The target is a proteinase inhibitor I42 chagasin domain-containing protein from Paracoccaceae.

Target sequence: MSGDILLSMGDAGGSVRVPAGGVVELRLPENPTTGYRWTLPPDSCTEMIEDRNAAPVDGAGVIAGVGAASERVFLFRLKGGAPLHLRLDLTRAWEEGAPPESRFEIELVPQ

Starting binder: GPQEEEDDYLIELLEDNLRIFEDNIREVEAVLRRVGPDSERARRLRKELEWLRENKRKAAEFLEKLRRRRRRR

A model of the two together, with the target as the first chain:
């Protein structure tokens, strides 16, 4: 369940070559308890395989989720042969018109 | 179509967040029952609870807006 390419926040603004039909694993920081969520809507150029949060670090006797950092994991396959400009905004969907709290942009270039 | 798929995606994401808000409300309420009612921790938790409840309400309202929009198509 891992991708051919692993991407994180540090890859923002770049251009990354991906094997044709390759699988991308994108991991971005996200704490859903704040209401802020990364949005990667369905797109004809991608096939979503997984869209989940990584479990917070959990120790015996610790209340899970309180103050814990988590990670949003998108695992998707590139479809087609054209470069794809990927943009994700970190937003609360119900706060319409608010500027995004954070942005992630990257160019994915199928080989 | 693409708008329906985006609406379905957002609906699922909001439903997930409502569950998260509900779980956190229950956790905060449980801790509040255990701490001194006049303590600084209790005051902070009550503010957090107010925030959680208000944002759960806003999220639920927007979710119903999306569900109504989807049904019209």
């Amino acid at each position: 369940m891992s991708g051919d390419i692993l991407l994180s926040m540090g890859d923002a603004g770049g251009s990354v070559r991906v094997p044709a039909g390759g699988v991308v694993e994108l991991r971005l920081p996200e704490n859903p308890t704040t209401g802020y969520r990364w949005t990667l809507p369905p797109d004809s150029c991608t096939e979503m395989i997984e869209d989940r949060n990584a479990a917070p670090v959990d120790g015996a006797g610790v209340i899970a989720g309180v103050g814990a950092a988590s990670e949003r994991v998108f695992l998707f396959r590139l479809k087609g042969g054209a470069p794809l400009h990927l943009r994700l905004d970190l937003t609360r969907a119900w706060e319409e018109g608010a500027p995004p709290e954070s942005r992630f942009e990257i160019e994915l270039v199928p080989q | 179509g693409p708008q329906e798929e985006e609406d379905d995606y957002l609906i699922e994401l909001l439903e997930d967040n409502l569950r998260i808000f509900e779980d956190n409300i229950r956790e905060v309420e449980a801790v509040l029952r255990r701490v001194g009612p006049d303590s600084e921790r209790a005051r902070r938790l009550r503010k957090e609870l107010e925030w959680l409840r208000e944002n759960k309400r806003k999220a639920a309202e927007f979710l119903e807006k999306l569900r109504r929009r989807r049904r019209r198509r």

All structures and outcomes are computed, not measured: each effect comes from comparing predicted interfaces.

Round 1 makes p.Glu5Tyr/p.Lys58Val, and the binder is predicted to bind much more weakly. Binder Lys58 lies against target Trp94, whereas neither Val58 nor Tyr5 holds a steady contact, and the binder docks differently. Valine may be too short to cover the indole ring. The starting design remains the template, the best design so far, on which each round builds.

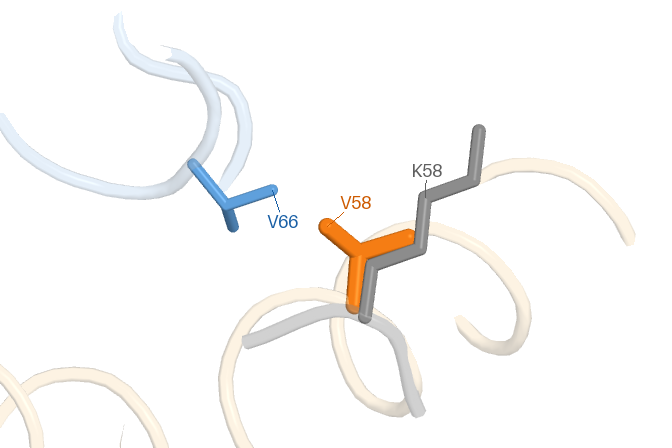
p.Lys58Val near target Val66, with the old binder overlaid on the new placement, the old side chain gray, the new one orange and the target blue. The close-ups each come from a single predicted structure, whose polar contacts are dashed; some don't hold up in repeat predictions, and the text doesn't count them.

With p.Asn55Lys/p.Ala59Leu in round 2, the modelled interface deteriorates. Binder Asn55 touches and hydrogen-bonds to target Trp94; Lys55 instead forms a salt bridge with target Glu95, but sits near the like charge of target Arg92. Leu59 keeps alanine's contact with Trp94, while binder Lys58 loses its own. The new ion pair apparently cannot offset these changes.

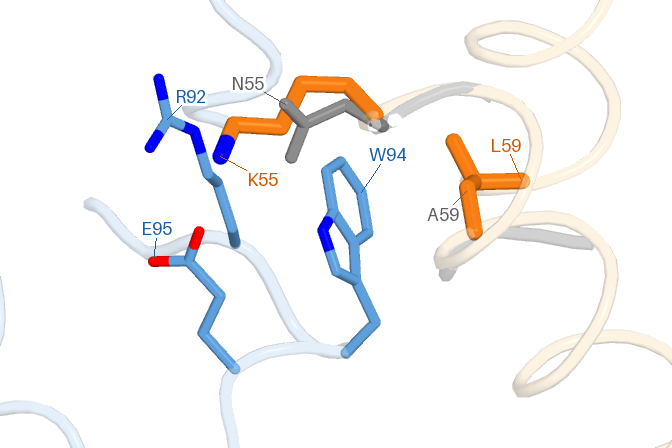
p.Asn55Lys/p.Ala59Leu beside target Arg92, Trp94 and Glu95.

Round 3 tries p.Leu13Trp/p.Ala59Ile, and predicted binding is far weaker. In the template, Leu13 rests on target Arg37 and Ala59 on target Trp94. Both substitutions add bulk and could crowd these sites, but the variant cannot be placed reliably, so its contacts are unknown.

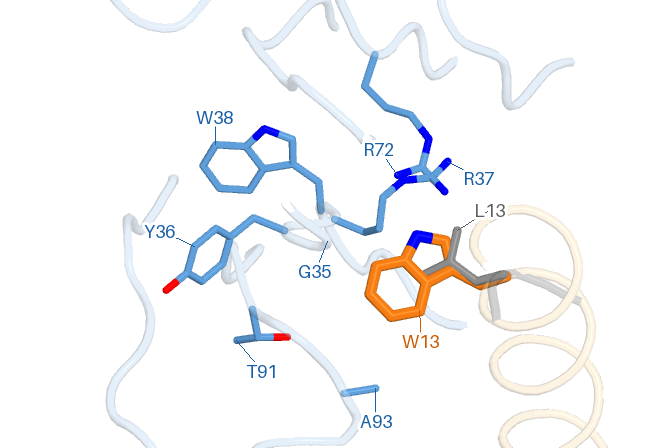
p.Leu13Trp overlaid on the template's placement, near target Tyr36, Arg37, Trp38 and Ala93.

In round 4, p.Leu14Tyr/p.Ile20Asn makes the modelled interface deteriorate sharply. The binder sits differently, with position 14 leaving target Trp94 for Val66. Binder Ile20 covers target Pro32 and Thr33, while Asn20 reaches only Thr33. More polar side chains may suit both patches poorly.

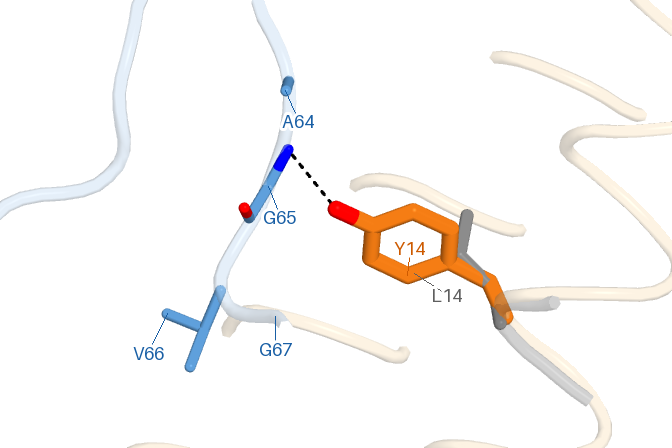
p.Leu14Tyr near target Ala64 to Gly67, with the old binder overlaid on the new placement.

The round 5 variant, p.Asn24Asp/p.Phe62Leu, is predicted to bind much more weakly. Binder Asn24 normally meets target Thr33, and Phe62 spans target Ala93, Trp94 and Glu96. No dependable arrangement emerges for the variant; the added charge, the lost aromatic ring or both could be responsible.

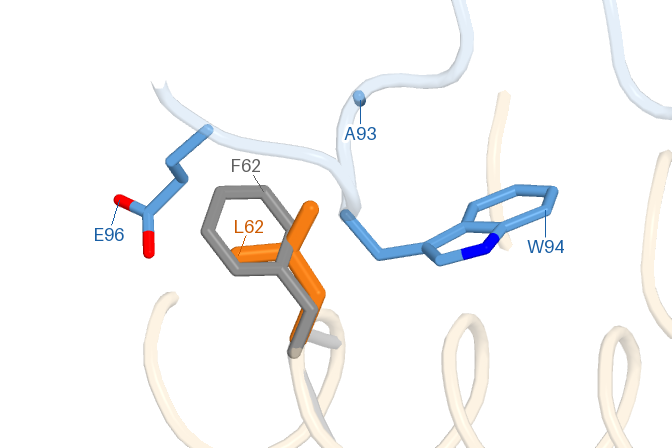
p.Phe62Leu overlaid on the template's placement, beside target Ala93, Trp94 and Glu96.

Round 6 introduces p.Glu5Trp/p.Asp16Tyr, and the modelled interface deteriorates greatly. Binder Tyr16 touches target Pro32, Arg37 and Asn53, but gives up aspartate's salt bridge to Arg37. As the binder shifts, its Trp5 settles against target Pro42 and its Tyr9 loses that contact. Extra aromatic surface seems a poor exchange for the original pairings.

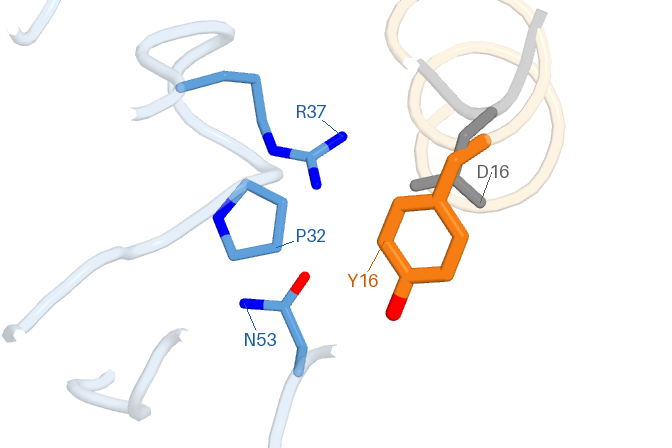
p.Asp16Tyr with target Pro32, Arg37 and Asn53.

For p.Leu13Asn/p.Phe21Ile in round 7, the prediction is weaker binding. Binder Asn13 replaces leucine's nonpolar contact with target Arg37 by hydrogen bonds, while binder Asn17 loses its bond to that arginine. Ile21 only grazes target Pro32 and Thr33, lacking phenylalanine's contact with Trp94. The new bonds probably do not repay the lost packing.

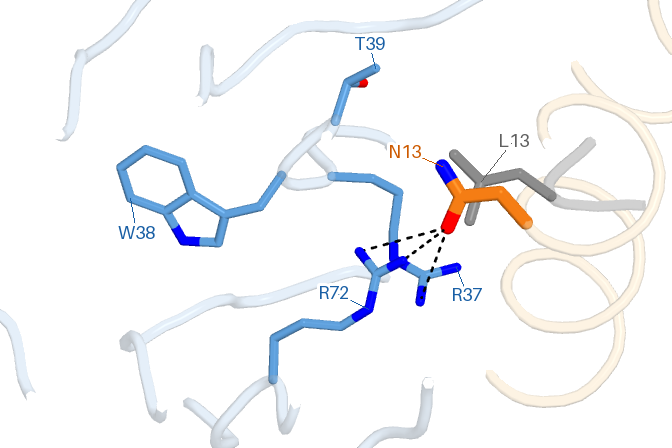
p.Leu13Asn among target Arg37, Trp38, Thr39 and Arg72.

Round 8, p.Leu13Thr/p.Lys65Glu, gives a far poorer modelled interface. The binder relocates, and position 13 goes from lying on target Arg37 to brushing Val66. Binder Lys65 pairs with target Glu96, whereas Glu65 has no stable partner and might be repelled in the original orientation.

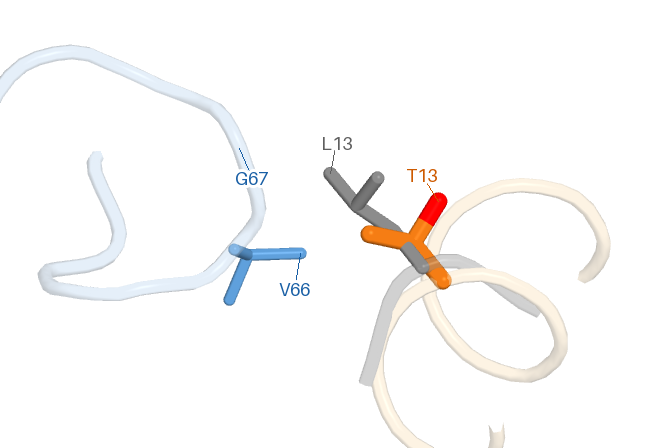
p.Leu13Thr near target Val66 and Gly67, with the old binder overlaid on the new placement.

After p.Leu14Ala/p.Phe62Arg in round 9, the binder is predicted to bind far more weakly. Both original side chains press against target Trp94. The variant docks another way, with Arg62 against target Ile63 and Ala14 just reaching it, which suggests that hydrophobic cover around Trp94 helps orient the binder.

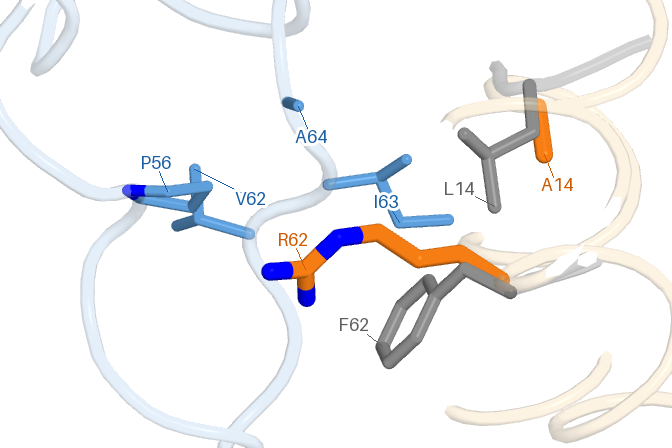
p.Leu14Ala/p.Phe62Arg near target Pro56, Val62, Ile63 and Ala64, with the old binder overlaid on the new placement.

Round 10 tests p.Lys58Tyr/p.Phe62Met, and the modelled interface deteriorates severely. Both binder positions leave target Trp94 as the docking changes, Tyr58 for target Val66 and Met62 for target Ile63. The replacements are still large, so shape may matter here as well as size.

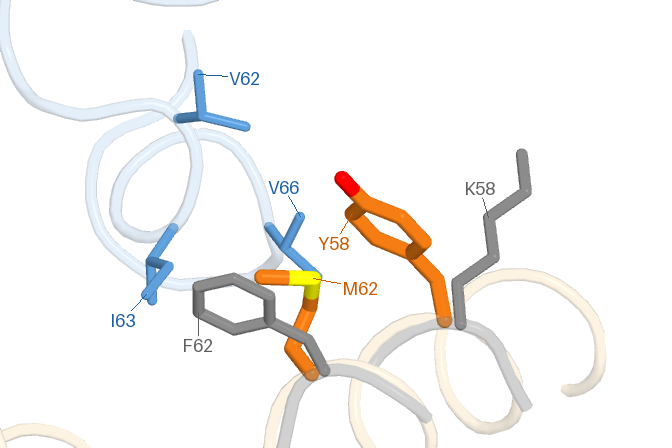
p.Lys58Tyr/p.Phe62Met near target Val62, Ile63 and Val66, with the old binder overlaid on the new placement.

With p.Glu5Ser/p.Lys65Met in round 11, much weaker binding is predicted. The binder adopts another orientation in which neither new residue keeps a contact. Its Glu5 only skims target Pro42 to begin with, so losing the salt bridge from Lys65 to target Glu96 is a plausible cause, though it is not tested alone.

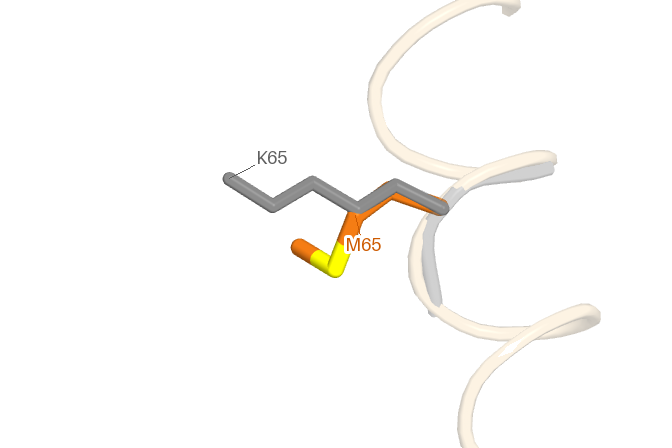
p.Lys65Met, with the old binder overlaid on the new placement and no target residue near enough to draw.

In round 12, p.Leu13Gln/p.Phe62Leu leaves the modelled interface far worse. It replaces the binder's hydrophobic contacts at both target Arg37 and the Trp94 loop. As in round 5, which shares Leu62, the binder's position is too uncertain to describe new contacts. The template is still the starting design.

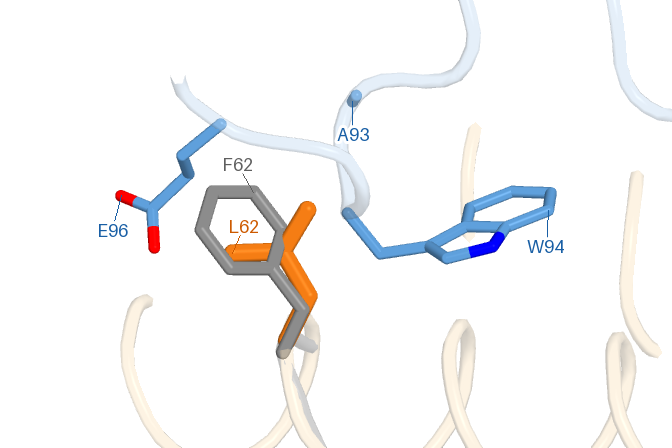
p.Phe62Leu superimposed on the template's placement, with target Ala93, Trp94 and Glu96.

Round 13 makes p.Glu27Ile/p.Arg72Ala, and the binder is predicted to bind more tightly. On its first helix, Glu27 hardly reaches target Val66, whereas Ile27 rests against target Val62. Binder position 72 has no lasting contact either way. The new hydrophobic pairing may explain the gain, but the substitutions are not separated. Both enter the template.

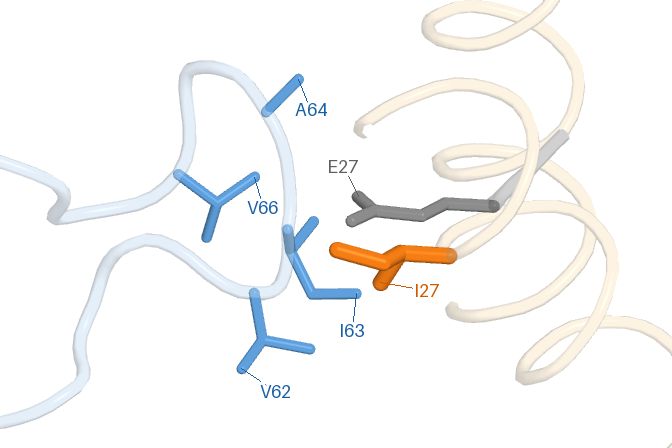
p.Glu27Ile beside target Val62, Ile63, Ala64 and Val66.

Round 14 applies p.Tyr9Leu/p.Asn55Val to this template, and the modelled interface deteriorates sharply. Binder Tyr9 lies on target Thr39 and Pro42, and Asn55 here hydrogen-bonds to the backbone of target Thr33 and Thr34 while touching Trp94. In the shifted variant, Leu9 has no steady partner and Val55, whose side chain cannot hydrogen-bond, merely brushes target Pro32.

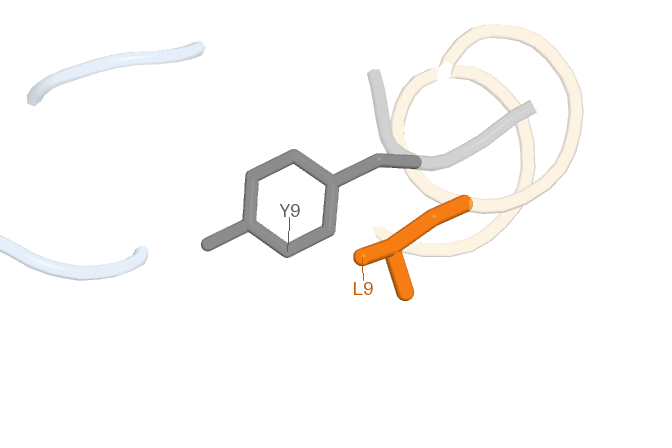
p.Tyr9Leu, with the old binder overlaid on the new placement and no target residue near enough to draw.

The round 15 variant, p.Leu13Met/p.Val31Ile, is predicted to bind more weakly. Binder position 13 still meets target Arg37, and position 31 still meets target Ile63, so the contacts do not explain the decline.

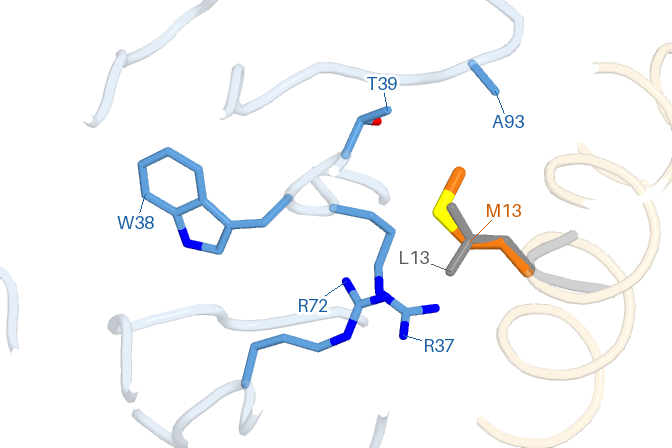
p.Leu13Met among target Arg37, Trp38, Thr39, Arg72 and Ala93.

With p.Leu10Pro/p.Asn24Phe in round 16, predicted binding is essentially unchanged. Binder position 10 trades a faint touch on target Ala93 for contact with Thr39, and Phe24 keeps target Thr33 while adding Val66. Binder Tyr9 gains target Ala93, and binder Arg69 pairs with target Glu96. However, binder Leu14 loses target Trp94, and Asn55 its bond to target Thr34. Gains and losses appear to cancel, and the template is kept.

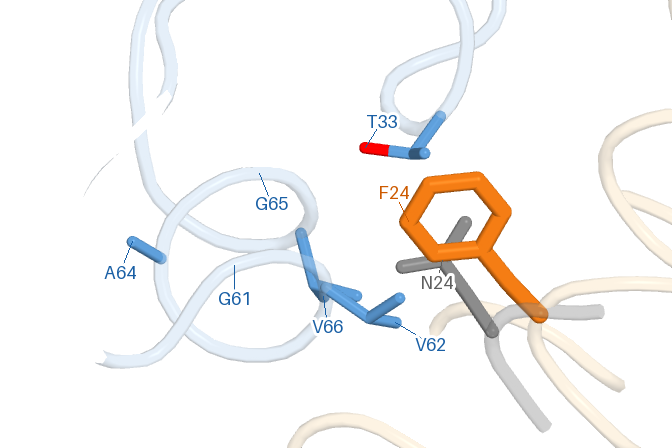
p.Asn24Phe near target Thr33, Val62 and Val66.

Round 17 introduces p.Asn17Ser/p.Val28Thr, and the modelled interface improves. Binder Ser17 keeps a hydrogen bond to target Arg37, though not asparagine's packing there or its bond to the target Pro32 backbone. Thr28 lightly touches target Val66, where Val28 has no steady contact. Binder Glu48 and Leu52 also gain Val66, and Tyr9 gains target Pro41. The helices may be settling more closely, through either substitution or both, and both are carried forward.

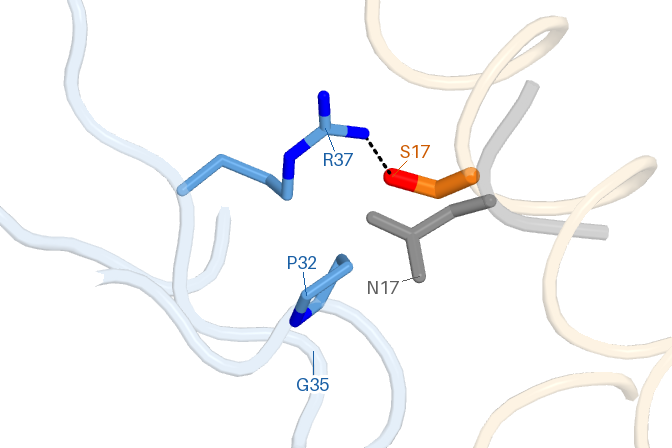
p.Asn17Ser with target Pro32, Gly35 and Arg37.

The best design overall carries p.Asn17Ser/p.Glu27Ile/p.Val28Thr/p.Arg72Ala. Its interface is confidently modelled, and it is predicted to bind far more tightly than the start.

Final binder: GPQEEEDDYLIELLEDSLRIFEDNIRITEAVLRRVGPDSERARRLRKELEWLRENKRKAAEFLEKLRRRRRAR

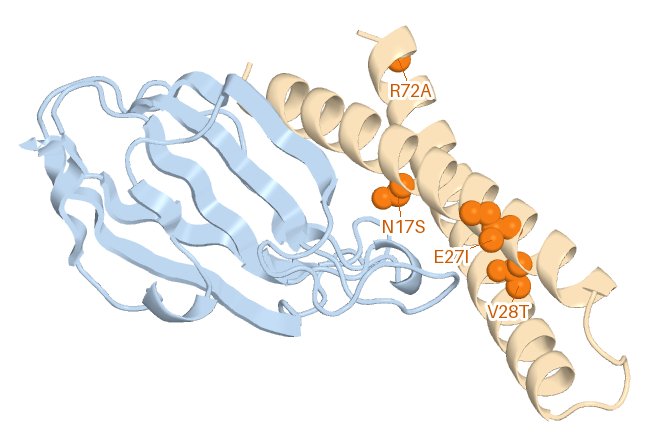
The final complex, with the target pale blue, the binder pale orange and side chains that differ from the start as orange spheres.

The predictions favor a binder that surrounds target Trp94 with hydrophobic Leu14, aromatic Phe21 and Phe62, small Ala59 and the long chain of Lys58. Beside them, polar Asn55 bonds to the backbone of target Thr33 and Thr34, and positive Lys65 pairs with target Glu96. Target Arg37 is best served by leucine at binder position 13, an acid at 16 and a small hydrogen-bonding residue at 17. Binder Tyr9 covers target Thr39 to Pro42, while Ile20 and Asn24 meet target Pro32 and Thr33, respectively. Added contact around target Val62 and Val66 accompanies both improvements, although Ile27 is not among the final design's main contacts.

The predictions disfavor thinning the cover on target Trp94, removing either salt bridge, or replacing binder Leu13, Asn55 or Phe62. Because substitutions always come in pairs here, each preference for a single position remains an inference.